The target is a putative phage metallopeptidase domain-containing protein from the Microgenomates group: MRWISAPDISRRVKHLAFHLPFPHLHPEQIFCFRSQGSKGRATARIWSLPAVWQQALNVSAGYCLEVITEKFDRLSLSDQEKVLIHELLHIPKTFSGALVPHRSRFAGRRTFRHYHDVVESLYQKLVVKSFT

The starting binder is an antibody Fv: VH: EVQLQESGPSLVKPSQTLSLTCSVTGDSVSSDFWSWIRKFPGNKLEYMGYISSNGKTYYHPSLKSRISITRDTSKNQHYLQLSSVTTEDTATYYCANRNFEYWGEGTLVTVSA VL: DIVLTQSPATLSVTPGDSVSLSCRASQSVEDNLHWYQQKSHESPRLLIKYADFHLSGIPSRFSGSGSGTDFTLSINSVETEDFGMYFCQQSYLFRATFGGGTKLEIK

In silico complex, binder last:
């Protein structure tokens, strides 16, 4: 009872995949939810689907994207889009059900600042394209 | 710019295996999902299956016993094999990427004795 | 398996007419429905993605609408280059299927 389907978030994820360079995403396999009553500090979460569960349930790879209602809905629309972009960056090019951690898997760079810059750059590309 | 081109024989005899090649330029075959689609006489389109960026495959259940999709990353190509063909497999065969944004020109394959 | 039924099968119009093409799904596909144009001797061309996302380079006279089971492709003021086949395709649950197509032809 903590998760409620979020078709509006799913639509926004499809919009992001359409306008941004995310050719590996299958938005139909990114299941979007809102949750309430979360005690953590996260604004959104992305959930993996481990390969053993894919086999056990005979399902394709996929992800759950969760926005925490109390925190996410208070953000500006621009910050909401940036949060969604940030979560989608955890999805690997293989779309395997695994996740890329917050830190770059490798490169030796300061991954937190790097991801913030990547998110900002992608958001600016979205803004330029969104009125077409 | 991504471009796709189908190649293979235009005539195949019943009970043989149809083998087609899709050559990809402008992108790596390992960076996207690559699909096969066919168009029957009468303009009916049928999705056949794909190979993922990781080499994993999906096949439409109606074809699952007869279809194989493979790839060769060194040649930047992916392949369709359809076994035990009949005249009902006569169609124009297309390769495409996952989003169906890029399509090959298509190749007509006729199955006839 | 999700069946897409397109209607009409053939639509005869004069250039300048505005038309609507229908696609109905046998069960809800949400907004996971896409529209393609295929002219004679050409490959299919994606026009509209996810019900109403208009692709870059597609003329603005093309638009899509609908959700769930009922979808429409609209063409305002048909031009001579628009004649050909139009297909809908669903991507719900990873199993793509195509509609039977609508032929847009000159009257």
């Amino acid at each position: 009872m903590r998760w409620i389907s979020a078709p509006d978030i799913s639509r926004r994820v499809k919009h992001l995949a359409f306008h941004l360079p995310f050719p590996h995403l299958h938005p139909e396999q990114i299941f979007c939810f809102r949750s309430q009553g979360s005690k953590g500090r996260a604004t959104a979460r992305i959930w993996s689907l481990p390969a053993v569960w894919q086999q056990a349930l005979n399902v394709s790879a996929g992800y759950c994207l969760e926005v925490i209602t109390e925190k996410f809905d208070r953000l500006s629309l621009s910050d909401q889009e940036k949060v969604l972009i940030h979560e989608l960056l955890h999805i690997p090019k293989t779309f395997s059900g695994a996740l890329v951690p917050h830190r770059s898997r490798f490169a030796g760079r300061r991954t937190f600042r790097h991801y913030h810059d990547v998110v900002e750059s992608l958001y600016q590309k979205l803004v330029v394209k969104s009125f077409t | 710019e991504v471009q796709l081109q189908e190649s293979g024989p235009s005539l195949v005899k019943p009970s043989q295996t149809l083998s087609l090649t899709c050559s990809v330029t402008g992108d790596s075959v390992s960076s996207d999902f690559w699909s096969w689609i066919r168009k029957f006489p009468g303009n009916k389109l049928e999705y056949m299956g794909y190979i993922s960026s990781n080499g994993k495959t999906y096949y439409h259940p109606s074809l699952k016993s007869r279809i194989s999709i493979t790839r060769d990353t060194s040649k930047n190509q992916h392949y369709l094999q359809l076994s035990s063909v009949t005249t009902e497999d006569t169609a124009t065969y297309y390769c495409a990427n996952r989003n169906f944004e890029y399509w090959g020109e298509g190749t007509l394959v006729t199955v006839s004795a | 398996d999700i069946v897409l039924t397109q209607s009409p099968a053939t639509l005869s119009v004069t250039p300048g007419d505005s038309v609507s093409l229908s696609c109905r799904a046998s069960q809800s596909v949400e907004d996971n429905l896409h529209w393609y144009q295929q002219k004679s001797h050409e490959s299919p061309r994606l026009l509209i993605k996810y019900a109403d996302f208009h692709l870059s380079g597609i003329p603005s006279r093309f638009s899509g609408s609908g959700s769930g089971t009922d979808f429409t492709l609209s063409i305002n003021s048909v031009e001579t280059e628009d004649f050909g086949m139009y297909f809908c395709q669903q991507s719900y649950l990873f199993r793509a299927t195509f509609g039977g197509g609508t032929k847009l032809e000159i009257k």

Binder residues carry H: or L: for the heavy or light chain, numbered sequentially along each, and target residues have no prefix. The site centers on a helix bearing Arg11, Lys14, His15 and Phe18, and the following loop from Phe22 to Gln29. At the start, the light chain covers the helix and reaches Glu28 and Gln29, while the heavy chain meets the loop around His26. Every complex here is modeled, and every outcome is a prediction rather than a measurement. Each design is built on and compared with the best so far, the template.

Is the design with L:Tyr50 to Asp and L:Phe53 to Asp predicted to bind more strongly?

Result: No, it is predicted to bind far more weakly. In the template's CDR-L2, L:Tyr50 lies against Lys14 and hydrogen-bonds to Glu28, while L:Phe53 covers Arg11, Lys14, His15 and Phe18. The variant cannot be placed reliably. Aspartates might seem to suit a basic helix, but the lost aromatic surface and a negative charge near Glu28 probably outweigh that attraction.

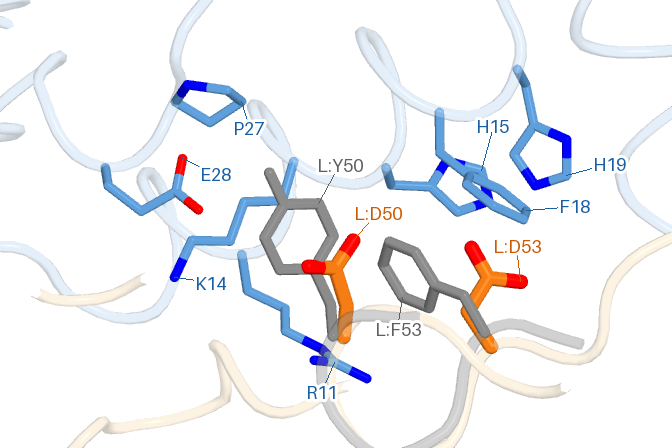
L:Tyr50 to Asp and L:Phe53 to Asp, overlaid on the template's pose near Lys14, Phe18 and Glu28, with old side chains gray, new ones orange and target residues blue. The close-ups each come from a single predicted structure, whose polar contacts are dashed; the text counts only contacts that most of the models share.

Are L:Tyr50 to His, L:Phe53 to Asn and L:Ser91 to Asn together deleterious to binding?

Result: Yes, severely so in the prediction. L:Ser91 in CDR-L3 shares Glu28 with L:Tyr50, so these mutations alter both hydrogen-bond partners and shrink the cover over the helix. No dependable arrangement emerges to show which loss matters most.

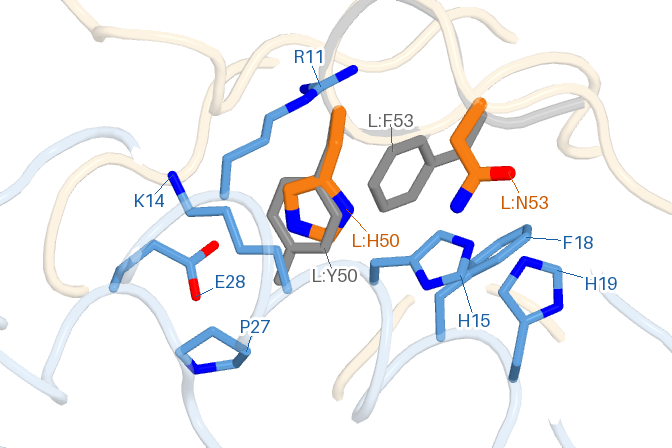
L:Tyr50 to His and L:Phe53 to Asn, overlaid on the template's pose near Lys14, His15 and Glu28.

How do L:Asp31 to Ile, L:Tyr50 to His and L:Leu55 to Gln affect affinity?

Result: Predicted affinity decreases sharply. L:Asp31 in CDR-L1 forms salt bridges with Arg11 and Lys14, which isoleucine cannot make, and L:Leu55 gives Phe18 a nonpolar neighbor. The new complex is too uncertain to read, but giving up these matches plausibly compounds the loss of the tyrosine.

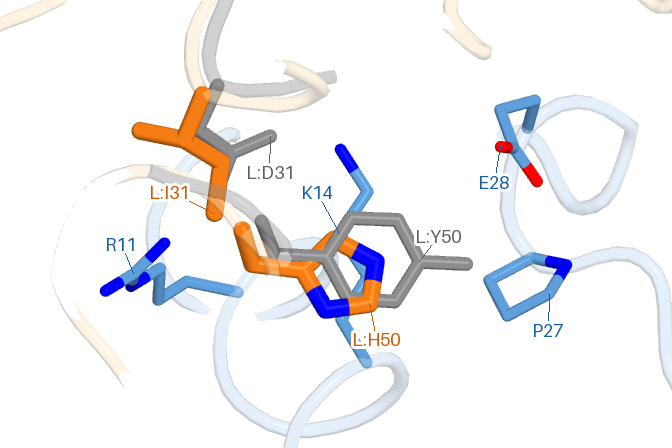
L:Tyr50 to His and L:Asp31 to Ile, overlaid on the template's pose near Arg11, Lys14 and Glu28.

So if we introduce H:Asn54 to Lys and L:Phe94 to Trp, does binding go down?

Result: No, predicted binding holds steady. In CDR-H2, lysine reaches Ser96 where asparagine has no lasting partner. In CDR-L3, the larger ring trades Gln29 for Val59. New contacts need not bring a net gain, and the starting design remains the template.

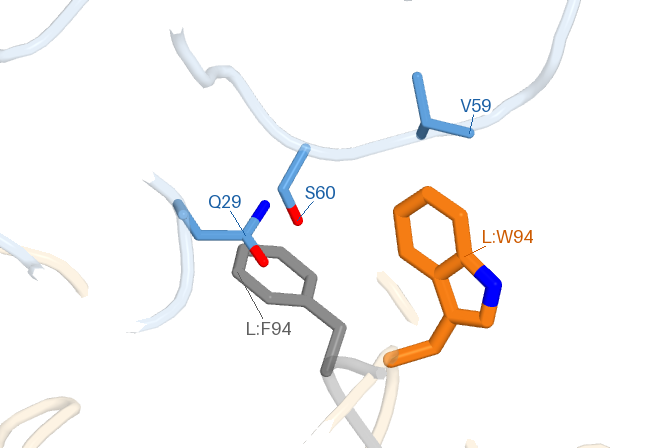
L:Phe94 to Trp near Gln29, Val59 and Ser60, with the old binder overlaid on the new pose.

Do H:Asp32 to Asn and H:Asn99 to Arg weaken the interaction?

Result: No, the modeled interaction tightens, and this becomes the template. H:Asn99 in CDR-H3 makes no consistent contact, whereas arginine hydrogen-bonds to the backbone of Ala17, Phe22 and Leu25. A long, positive side chain rich in donors suits the carbonyls exposed where a helix ends. Position H:32 only grazes Pro23 either way, so arginine is the likelier contributor, although it is not tested alone.

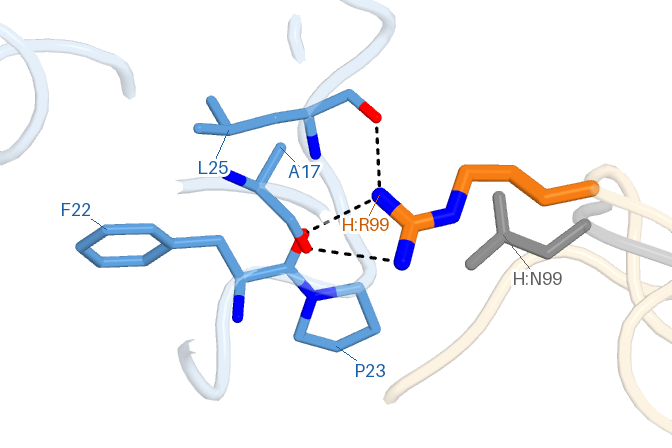
H:Asn99 to Arg beside Ala17, Phe22, Pro23 and Leu25.

Better, worse or tie: which describes H:Phe33 to Trp with L:Phe53 to Met?

Result: Better, by prediction, and both mutations carry forward. In CDR-H1, phenylalanine rests on His26; the broader tryptophan keeps that contact and extends to Ser60, Ala61 and Phe95. Flexible methionine preserves the packing along Arg11, Lys14 and His15 and reaches Phe18, which L:Phe53 no longer does in the template. L:Tyr50 also picks up Pro27. Fuller packing by either chain could explain the gain.

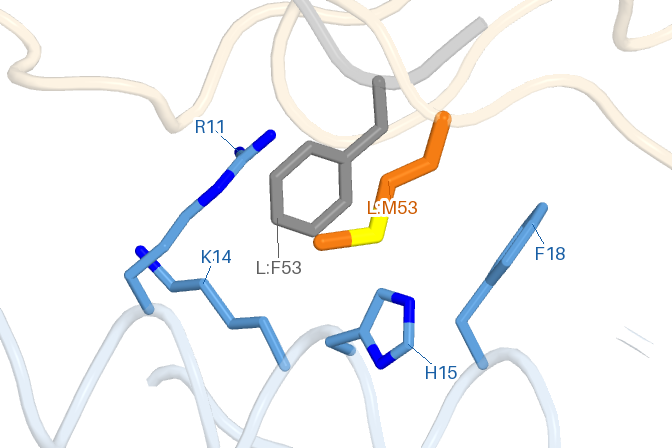
L:Phe53 to Met beside Arg11, Lys14, His15 and Phe18.

Is the design with H:Trp33 to Asn and L:Leu55 to Tyr predicted to bind more strongly?

Result: No, it appears comparable, so the template stays. Asparagine replaces the broad tryptophan packing with a hydrogen bond to His26, and H:Tyr50 loses its bond to Ser60. Tyrosine at L:55 meets Phe18 as leucine does. The new bond or ring may compensate, but the contacts do not clearly explain the tie.

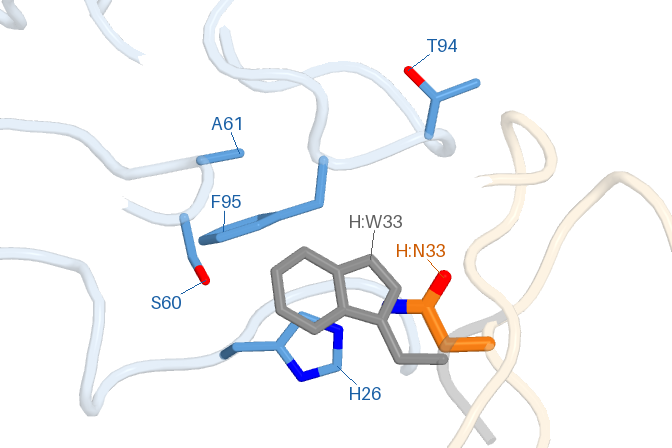
H:Trp33 to Asn beside His26, Ser60, Ala61 and Phe95.

Are H:Ser31 to Asn and L:Lys49 to Pro deleterious to binding?

Result: No, the pair is predicted to be advantageous and joins the template. Asparagine in CDR-H1 settles against Lys93, which serine only brushes. Framework position L:49 touches Phe18 before and after, but H:Arg99 now packs against Ala17 and Phe18, and H:Glu101 against Phe18, while L:Met53 leaves Arg11. Replacing a long, charged lysine with compact proline may let both chains close around Phe18.

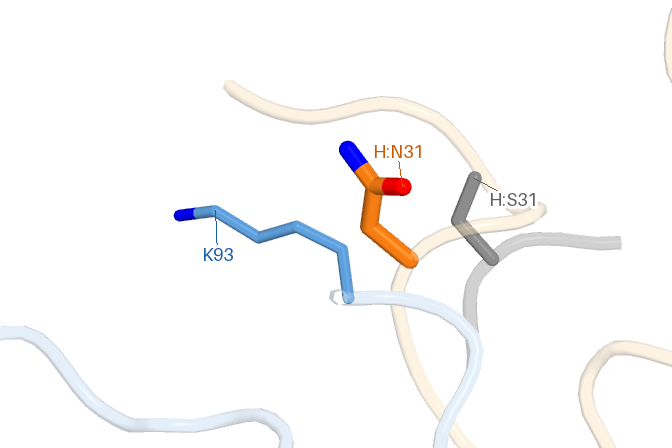
H:Ser31 to Asn beside Lys93.

What do H:Arg98 to Tyr, L:His54 to Leu and L:Tyr92 to Lys do to affinity?

Result: Computed affinity increases, and all three are kept. Tyrosine in CDR-H3 retains the packing against His26 and adds a hydrogen bond to Gln29. Position L:54 bonds to His19 through its backbone with either side chain, and L:92 has no persistent contact. Elsewhere, H:Trp33 gains a bond to the Thr94 backbone, L:Asp31 packs against Lys14, and L:Met53 regains Arg11 while leaving Phe18 and His19. The tyrosine offers the most direct explanation, but its share cannot be separated.

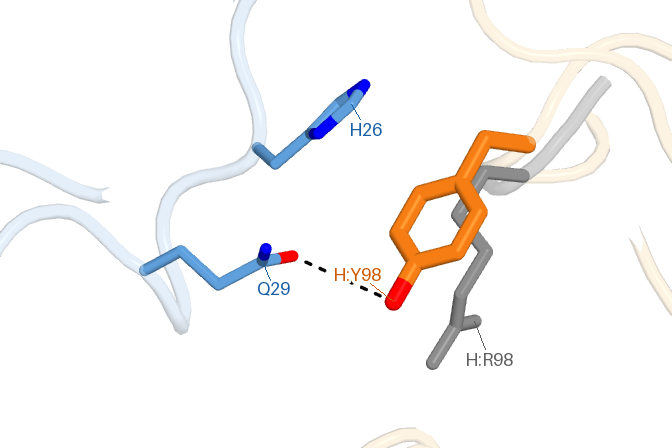
H:Arg98 to Tyr beside His26 and Gln29.

So if we introduce L:Asn32 to Phe, L:Tyr50 to Trp and L:Ser91 to Asn, does binding go down?

Result: Yes, predicted binding drops. Tryptophan keeps tyrosine's packing against Lys14, Phe18, Pro27 and Glu28 and makes a backbone bond to Arg11, but loses the hydrogen bond to Glu28. Phenylalanine gives up asparagine's bond to Lys14 and sets a nonpolar ring against Glu28. Although L:Asn91 still bonds to Glu28, these charged target residues seem less well satisfied.

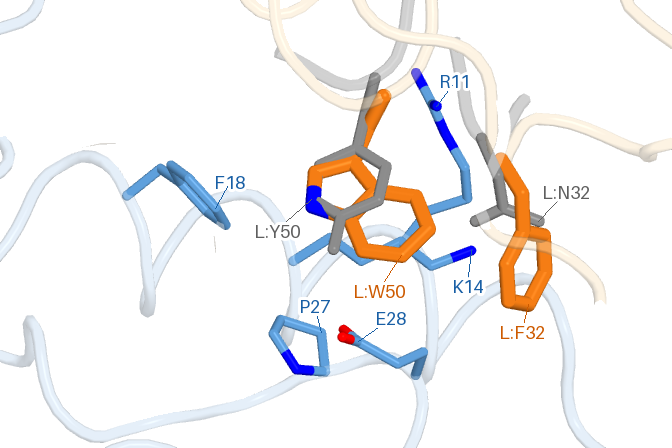
L:Tyr50 to Trp and L:Asn32 to Phe beside Lys14, Phe18 and Glu28.

Do H:Arg99 to Leu and L:Tyr50 to Lys weaken the interaction?

Result: Yes, the modeled interaction weakens greatly. Leucine's side chain cannot donate arginine's hydrogen bonds to the target backbone. Lysine could in principle pair with Glu28, but it lacks the flat ring and would bring positive charge near Lys14. This is chemical inference, since the variant finds no convincing placement.

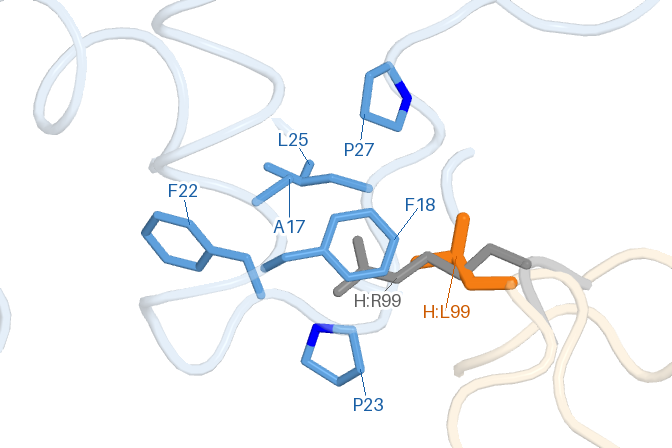
H:Arg99 to Leu, overlaid on the template's pose near Ala17, Phe22 and Leu25.

Better, worse or tie: where does H:Tyr50 to Trp with H:Ser53 to Tyr fall?

Result: A predicted tie, and neither is kept. Both sit in CDR-H2. H:Tyr50 merely skims Ser60, and tryptophan finds no stable contact. H:Ser53 bonds to the Thr94 backbone, whereas tyrosine lies against Thr94 and Ser96, perhaps an even exchange of a hydrogen bond for surface.

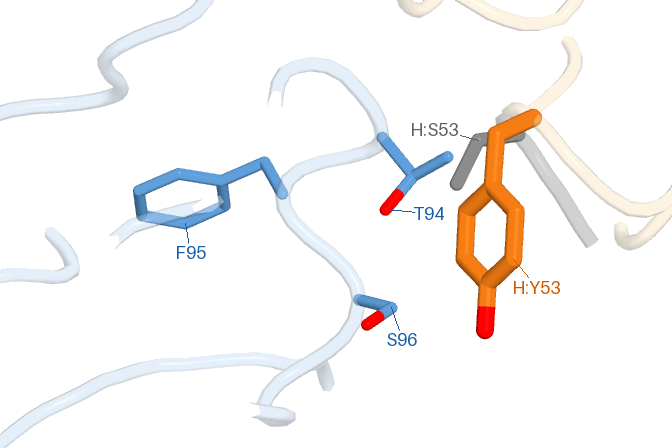
H:Ser53 to Tyr beside Thr94, Phe95 and Ser96.

Is the design with H:Arg99 to Ser and L:Tyr50 to Phe predicted to bind more strongly?

Result: No, it is expected to bind much more weakly. Phenylalanine preserves the ring's packing but has no hydroxyl to offer Glu28. Short serine loses the bonds to Ala17, Phe22 and Leu25 and hardly reaches Phe18. H:Glu101 also leaves Phe18, and L:Leu54 its bond to His19. Ring packing apparently cannot make up for these combined losses.

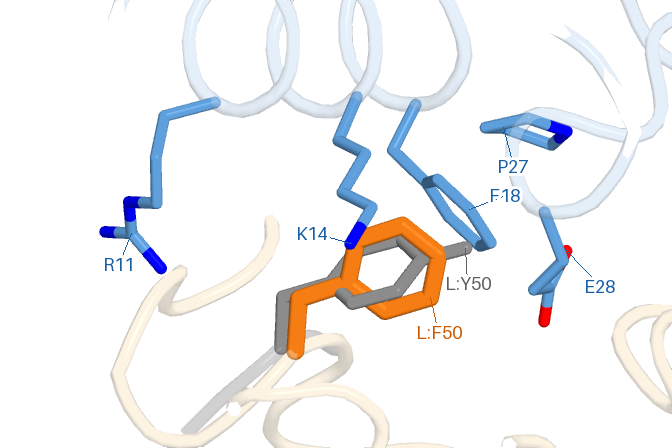
L:Tyr50 to Phe beside Lys14, Phe18, Pro27 and Glu28.

Are H:Arg99 to Gly, H:Tyr102 to Asp and L:Tyr50 to Ala deleterious to binding?

Result: Yes, they are predicted to be highly deleterious. They remove the arginine that holds the target backbone, the CDR-H3 ring on Pro23, and the ring spanning Lys14 to Glu28. No trustworthy complex results, plausibly because the smaller residues leave the center of the interface unfilled.

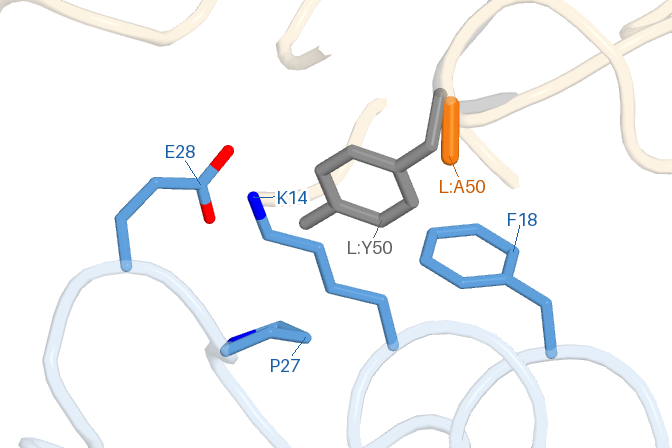
L:Tyr50 to Ala, overlaid on the template's pose near Lys14, Phe18, Pro27 and Glu28.

How does affinity respond to H:Tyr98 to Leu and L:Tyr50 to Gln?

Result: Predicted affinity decreases steeply. Leucine still touches His26 but cannot bond to Gln29. Glutamine stays with the helix at Arg11, Lys14 and Phe18, but loses Pro27 and Glu28. Both mutations shed contacts with the same loop, suggesting that H:Arg99, though retained, is not enough to secure it.

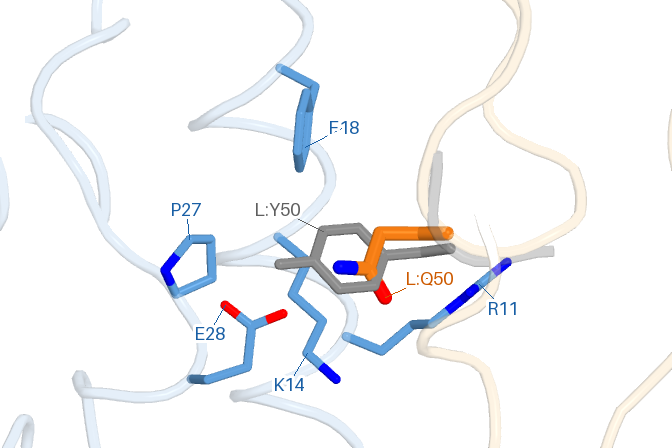
L:Tyr50 to Gln beside Lys14, Phe18, Pro27 and Glu28.

So if we introduce H:Arg99 to Lys, L:Asp31 to Glu and L:Tyr50 to Trp, does binding go down?

Result: Yes, predicted binding falls a long way. Each mutation conserves charge or aromaticity, yet the binder's position becomes uncertain. Lysine lacks arginine's planar spread of donors, and the longer glutamate may fit Arg11 and Lys14 differently. The earlier design with L:Trp50 suffers less, which hints that one or both of these changes add to the cost.

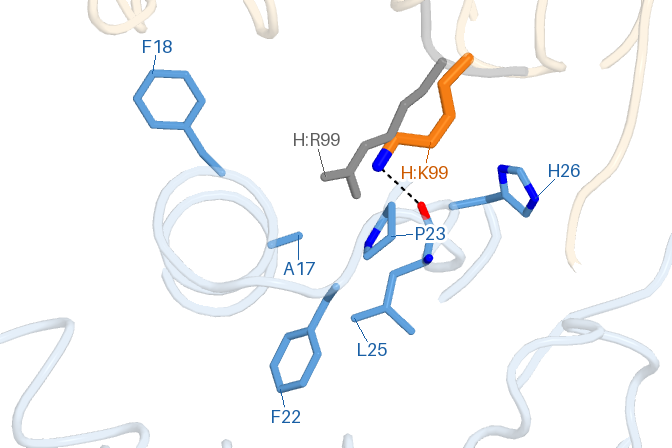
H:Arg99 to Lys near Ala17, Phe22 and Leu25.

The best design overall is the template established by H:Arg98 to Tyr, L:His54 to Leu and L:Tyr92 to Lys. It also carries H:Ser31 to Asn, H:Asp32 to Asn, H:Phe33 to Trp, H:Asn99 to Arg, L:Lys49 to Pro and L:Phe53 to Met, and is predicted to bind far better than the start.

Its sequence is: VH: EVQLQESGPSLVKPSQTLSLTCSVTGDSVSNNWWSWIRKFPGNKLEYMGYISSNGKTYYHPSLKSRISITRDTSKNQHYLQLSSVTTEDTATYYCANYRFEYWGEGTLVTVSA VL: DIVLTQSPATLSVTPGDSVSLSCRASQSVEDNLHWYQQKSHESPRLLIPYADMLLSGIPSRFSGSGSGTDFTLSINSVETEDFGMYFCQQSKLFRATFGGGTKLEIK

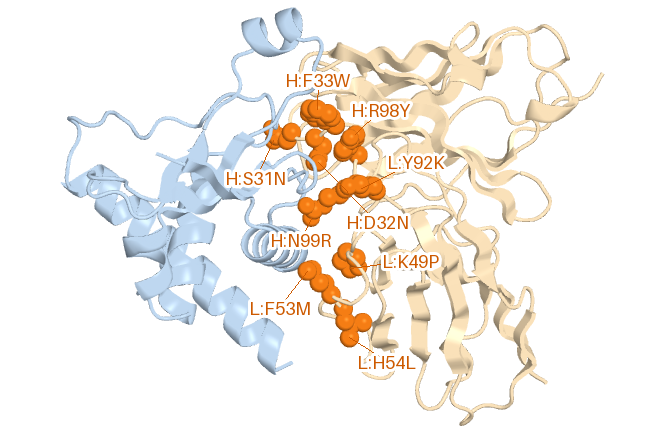
The whole final complex, with the target pale blue, the binder pale orange and side chains that differ from the start as orange spheres.

What, then, does this target want? The predictions favor a binder that spans helix and loop, combining packing with well-placed hydrogen bonds. At the center, they favor tyrosine at L:50, whose ring covers Lys14, Phe18 and Pro27 while its hydroxyl meets Glu28, and arginine at H:99 for the backbone where the helix ends. Around these, the favored design has aspartate at L:31 and L:52 facing the basic helix, small polar residues at L:32 and L:91 for Lys14 and Glu28, and tyrosine at H:98 for His26 and Gln29. Nonpolar side chains at L:46, L:49 and L:55 surround Phe18, with methionine at L:53 along the helix. Tryptophan at H:33 fits well, though a design with asparagine there ties, and the tested positions in CDR-H2 and at L:94 appear tolerant.

Above all, the predictions argue against replacing L:Tyr50: every design that does so fares worse, although each has other mutations too. They also caution against replacing H:Arg99, even with lysine, or putting small polar residues at L:53. Those mutations always accompany a change at L:50, so their separate costs remain inferred.